# Design review: a minibinder for a DUF4279 domain

The target was a DUF4279 domain-containing protein from Bacteroidota.

Target sequence: MANVTIRFSVYSKTEKTDKLLSKMAKTPDEITILGYPILLTNGLHSGKKFQETAYTYVYELKNIFDIEQCNKNWMDEWKKEIEQIKKLHIDFGFILDLNYEVTVFDNDYPALYFQPDFLYVLGMMGVQFSMYFYNDEKQQ

Starting binder: MKITYDKEEKKLVIEINGYRFTFKKDDEGNLAFTVKPLKNPKKEDIGEDVQKTFKELLDFLSQ

Predicted structure:
């Protein structure tokens, strides 16, 4: 059993937020803006700037026994926007990234079965997919 | 289908139907799984036997 944070991100190294935002049908949960200063936790400037504009959509799922539950959730959320998102990648060179942060309890990893339609959507949209697994067996 | 395994890095790469599946540990020892579509990704089942071993691969690499 696991808890999963789904992070779907659209990146641009050249576009500002107002241009990318106008192309998105959904309000992002997290925004970074190209050229904005990166702040330390105390609010001071780190001396570095964001090198890309990124819109990130965050979904928190609990009690996951099968990764297909996460895949279905993401596909159902973005099914209507597939062609719009595909055009962002193909026509404007935006990078599309789907990441799962998987917190595994008691070494009970979720099942990893990927339906052909999910894999095909990743391929057709040009989405980079990754999962990172964190085991919290000491704090059960 | 192409399979490569680097036992020193505990990195397994499986390429099938135009997808590259990678299992490895990151620098902190956490397991990572990636899927990278290649040039001609297909809408075909990669095989139930291949997919059910993914959890077995995670268990192997978590050791």
């Amino acid at each position: 059993m696991a808890n999963v944070t789904i992070r779907f991100s659209v990146y641009s190294k050249t576009e500002k937020t107002d241009k990318l935002l106008s192309k998105m049908a959904k309000t992002p949960d997290e925004i970074t803006i190209l050229g904005y200063p990166i702040l330390l936790t105390n609010g001071l400037h780190s001396g570095k700037k964001f090198q890309e504009t990124a819109y990130t959509y965050v979904y928190e799922l609990k009690n996951i026994f099968d990764i297909e539950q996460c895949n279905k959730n993401w596909m159902d959320e973005w099914k209507k926007e597939i062609e719009q998102i595909k055009k962002l990648h193909i026509d404007f060179g935006f990078i599309l990234d789907l990441n799962y942060e998987v917190t595994v309890f008691d070494n009970d990893y979720p099942a990893l079965y990927f339906q052909p339609d999910f894999l095909y959507v990743l391929g057709m949209m040009g989405v980079q997919f990754s999962m990172y697994f964190y085991n919290d067996e000491k704090q059960q | 289908m192409k399979i490569t395994y680097d036992k020193e890095e505990k990195k397994l790469v499986i390429e099938i139907n135009g997808y590259r599946f990678t299992f490895k540990k990151d620098d902190e020892g956490n397991l990572a799984f990636t899927v990278k579509p290649l040039k001609n990704p297909k809408k075909e089942d990669i095989g139930e036997d291949v997919q059910k071993t993914f959890k077995e691969l995670l268990d192997f690499l978590s050791q």

All structures and effects on binding here are a model's predictions, plausible but never measured.

## The pairing strand and the helix

Round 1 changed the starting binder from F to Y at position 33 and L to R at position 58. F33, on the strand paired with the target, had packed against target F114, F129 and M131, while L58, on the helix, touched target Y109, L112 and F133. Predicted affinity decreased sharply. No reliable pose emerged, perhaps because both substitutions brought polar groups into hydrophobic contacts.

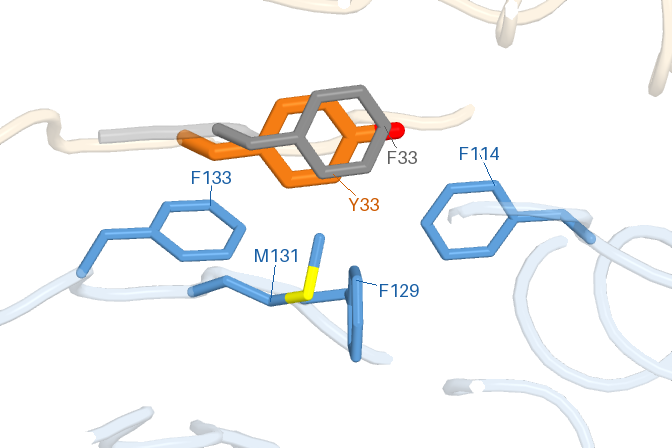
F to Y at binder position 33 near target F114, F129 and M131, with the old side chain gray, the new one orange and target residues blue. These views use one predicted model apiece and draw its polar contacts as dashes; the text follows the consensus of the predictions, so the two can differ.

Round 2 tried F to W at position 54 and L to P at position 58, both helix residues that had rested on target L112. The pair was predicted to destabilize the complex. The binder could not be placed confidently; proline may have disrupted the helix, or tryptophan crowded its neighbors.

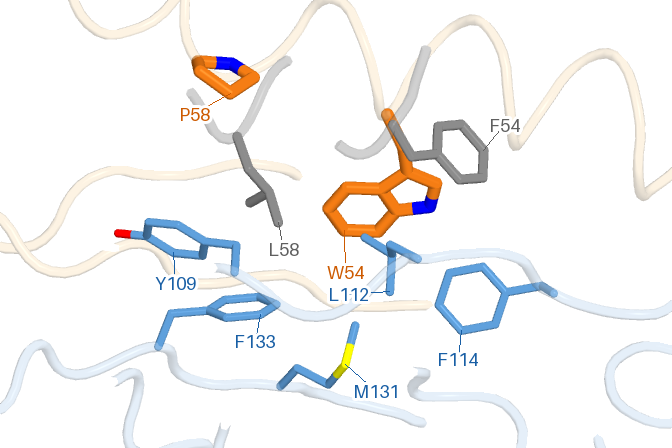
F to W at position 54 and L to P at position 58, near target Y109, L112 and F114.

Round 3 combined F to Y at position 33 with F to L at position 54, replacing two rings that contacted target F114. A large decrease in predicted affinity followed. The pose was again uncertain, which cast suspicion on burying tyrosine's hydroxyl, though that substitution was never tested alone.

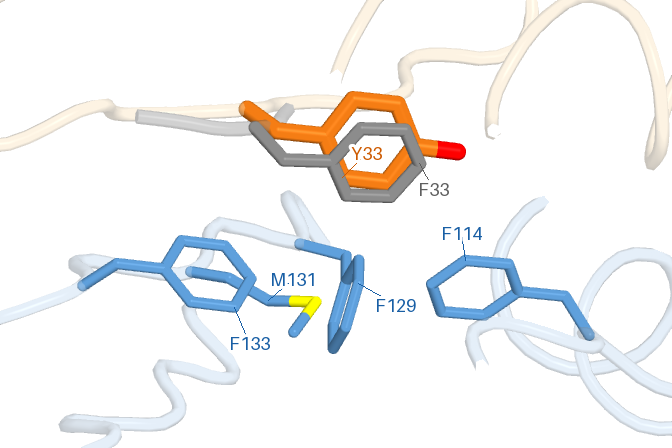
F to Y at position 33, beside target F114, F129 and M131.

Round 4 made two helix substitutions, K to M at position 43 and Q to E at position 51. K43 had touched target D117 and Y120, and Q51 had hydrogen-bonded to the backbone of target F114. Predicted affinity decreased. No dependable pose resulted, but losing a positive charge near D117 or glutamine's hydrogen-bond donor could have been responsible.

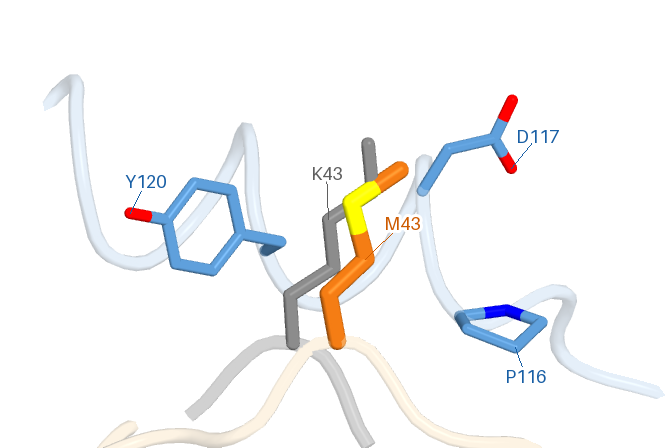
K to M at position 43, near target P116, D117 and Y120.

In round 5, F to R at position 33, facing the target's hydrophobic patch, accompanied D to E at position 59, which had only grazed target Y109. These were predicted to destabilize the complex severely. The binding mode was unresolved, and a buried arginine charge seemed the likelier cause.

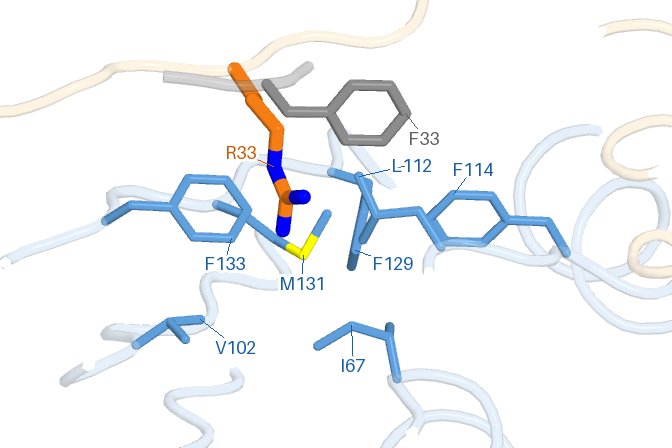
F to R at position 33, overlaid on the earlier pose among target L112, F114, F129 and M131.

Round 6 introduced E to M at position 44 and D to W at position 45. D45 had lain against target P116, which E44 only brushed. Predicted affinity went down. With no trustworthy pose, the reason remained unclear.

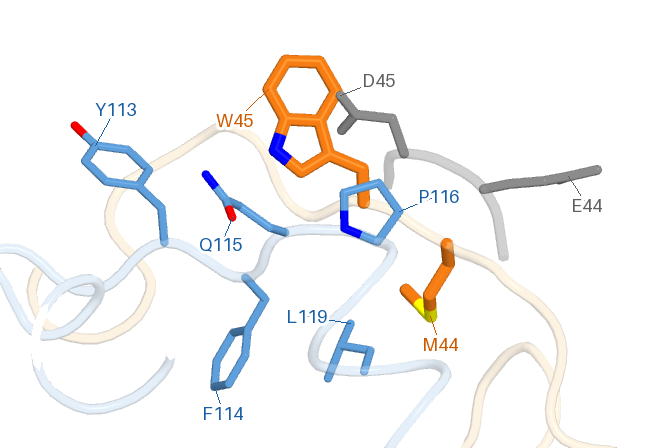
E to M at position 44 and D to W at position 45, near target Y113, Q115 and P116.

Round 7 paired F to M at position 33, in the hydrophobic patch, with I to H at position 46, a helix residue lightly touching target L119. The result was a decrease in predicted affinity. M33 kept phenylalanine's contacts, and H46 hydrogen-bonded to the backbone of target F114. However, binder Q51 lost its own bond there and binder P41 left target G123, suggesting a less favorable seating of the helix.

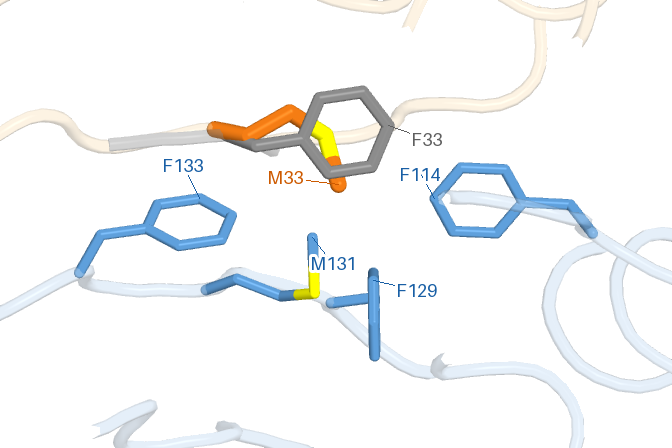
F to M at position 33, against target F114, F129 and M131.

Round 8 tested D to Q at position 45 and S to F at position 62, helix residues that had touched target P116 and Y109, respectively. Predicted affinity decreased steeply. No convincing pose was available to explain this, and the starting design remained the current lead.

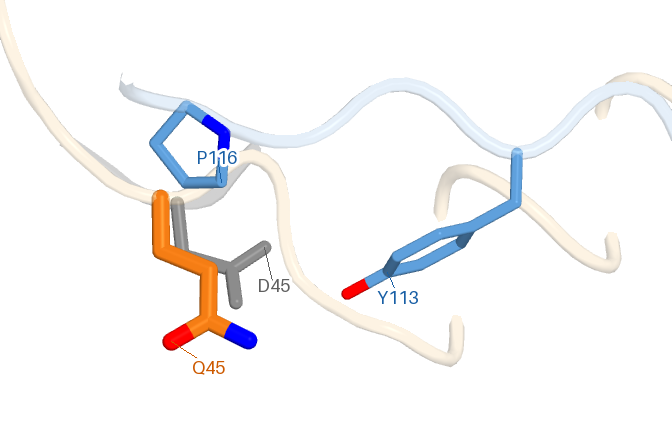
D to Q at position 45, near target Y113 and P116.

Round 9 made K to S at position 39, a loop site without steady target contact, and K to R at position 55, where the helix had met target Y109. The pair was predicted to stabilize the complex and became the current lead. S39 still made no lasting contact, while R55 packed on target L112 and binder F54 lost touch with it. The contacts did not clearly explain the gain.

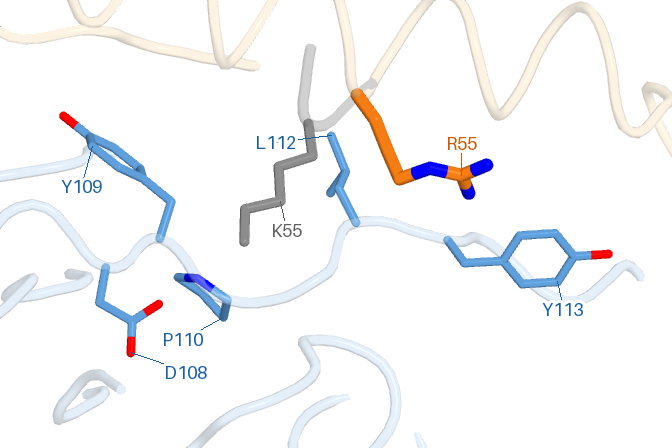
K to R at position 55, near target Y109, P110 and L112.

## Around the target's F114

Round 10 brought Y to L at position 19, F to L at position 33 and F to N at position 54. Y19, on a neighboring strand, had hydrogen-bonded to the backbone of target L119 and Y120, and both phenylalanines had touched target F114. Predicted affinity increased, and all three were carried forward. L19 retained only glancing contacts, L33 added target L112 to its predecessor's partners, and N54 hydrogen-bonded to the F114 backbone. Binder F23 and V35 also reached F114, so smaller side chains may have let the surfaces settle together, though no single substitution could be credited.

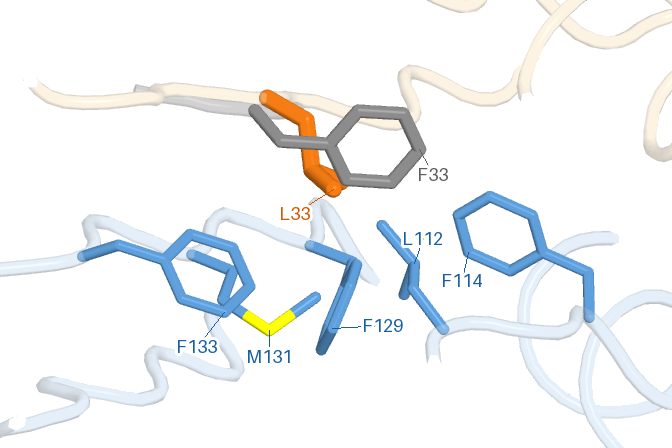
F to L at position 33, among target L112, F114, F129 and M131.

Round 11 tried L to H at position 33, within that cluster, and I to A at position 46, which now rested on target P116. This was predicted to destabilize the complex greatly compared with the current lead. The pose became unreliable. Histidine's polarity probably suited the patch poorly, and alanine offered less packing surface.

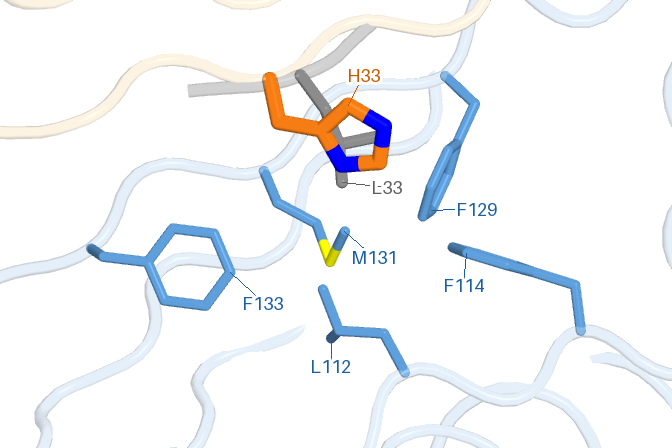
L to H at position 33, beside target L112, F114, F129 and M131.

Round 12 changed V to I at position 35, a strand residue against target F114 and F129, and N to V at position 40, a loop residue against target M124. Predicted affinity was essentially unchanged, so neither was kept. I35 additionally reached target L122, but V40 only skimmed M124 and binder L33 lost target L112. Gains and losses may have canceled.

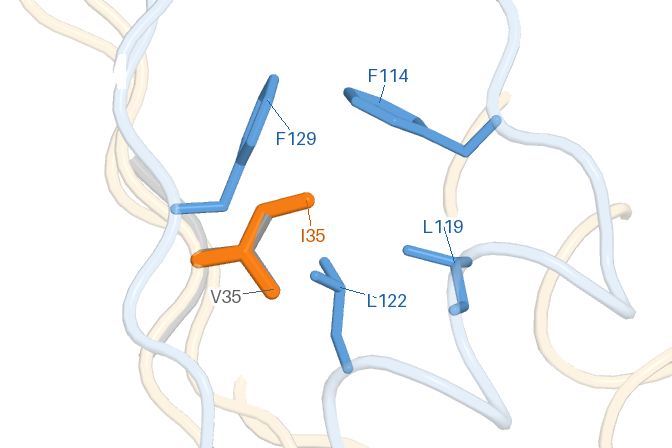
V to I at position 35, near target F114, L122 and F129.

Round 13 combined F to A at position 21, V to A at position 50 and L to S at position 61. F21 and V50 had both packed on target F114 and L119, while L61 had marginal contact with target L112. Predicted affinity decreased dramatically. No firm pose remained, plausibly because the truncations hollowed out the interface and the binder's own core.

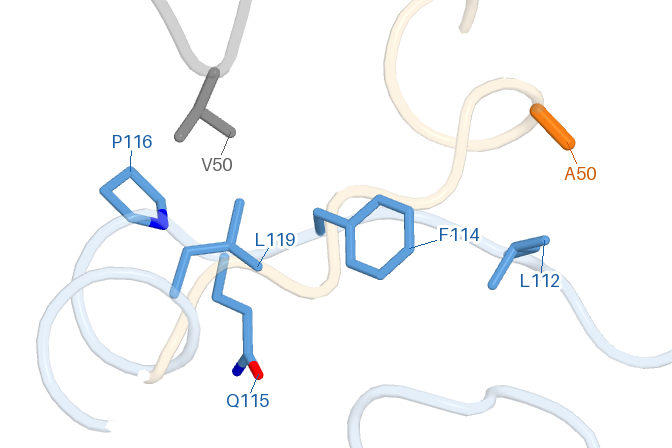
V to A at position 50, overlaid on the earlier pose near target F114, P116 and L119.

Round 14 used F to Y at position 21, F to W at position 23 and P to F at position 41. Both strand phenylalanines had contacted target F114, and the loop proline had nestled against target Y120, G123 and M124. The trio was predicted to destabilize the complex heavily. Its placement was uncertain, and the larger side chains may not have fitted.

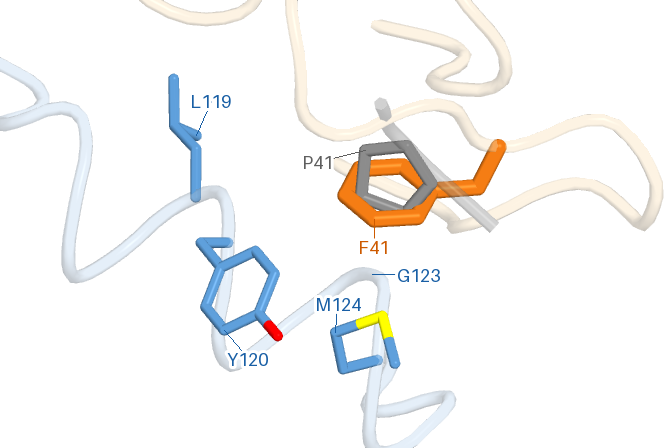
P to F at position 41, near target Y120, G123 and M124.

## The rim of the interface

Round 15 made K to Q at position 24, on a strand, and L to Q at position 58, on the helix. Neither residue steadily touched the target in the current lead. Predicted affinity increased, and both were adopted. Q24 remained out of contact, while Q58 hydrogen-bonded to the backbone of target L112. That bond was a plausible contributor at a site where leucine no longer packed on the target.

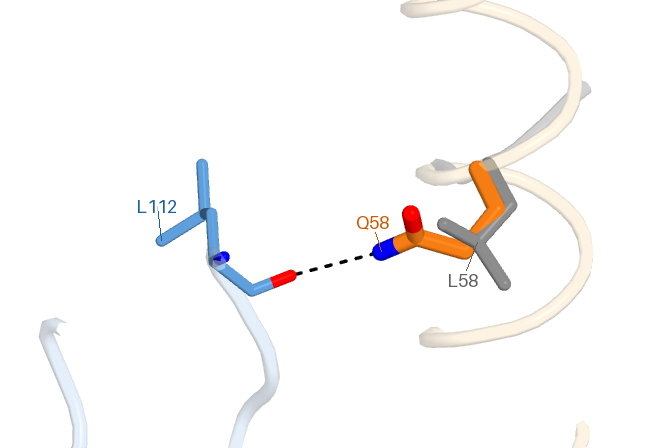
L to Q at position 58, beside target L112.

Round 16 tested N to K at position 30, on the pairing strand against target Y132, and K to M at position 43, against target Y120. There was a large decrease in predicted affinity. M43 kept its contact, but K30 only brushed target F133 and Y134. Binder D26 lost its hydrogen bond to Y132, and binder F23 and V35 left target F114. A disturbance at the rim may have spread to the center.

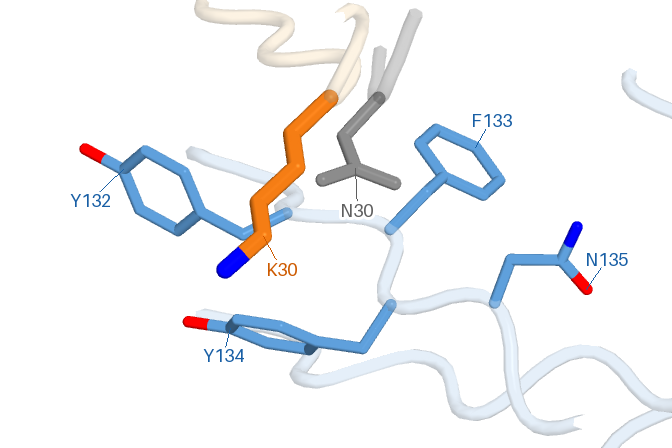
N to K at position 30, near target Y132, F133 and Y134.

## What the target asks of a binder

The round 15 design was the best overall, with a confidently modelled interface and far higher predicted affinity than the start.

Final binder: MKITYDKEEKKLVIEINGLRFTFQKDDEGNLALTVKPLSNPKKEDIGEDVQKTNRELQDFLSQ

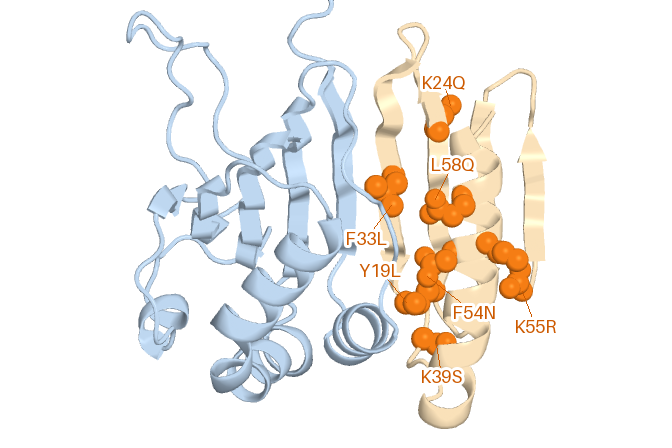
The final complex, with the target pale blue, the binder pale orange and side chains that differ from the start as orange spheres.

The predictions favored a binder strand whose positions 31, 33 and 35 paired with the backbone of target F133, M131 and F129. Beside it, binder F21, F23, L33, V35, V50 and L57 surrounded target F114. Position 33 called for a nonpolar side chain, with leucine in the best design, and position 35 appeared to accept valine or isoleucine.

Around this core, the predictions favored amides at binder positions 54 and 58, bonding to the backbone of target F114 and L112. They also supported keeping binder D26 and N30 at target Y132, and binder P41 and K43 at target Y120.

The features to avoid were polar or charged groups at position 33, proline within the helix, and wholesale shrinking or enlarging of the core side chains. Because every round combined substitutions, these preferences for individual positions remained inferences.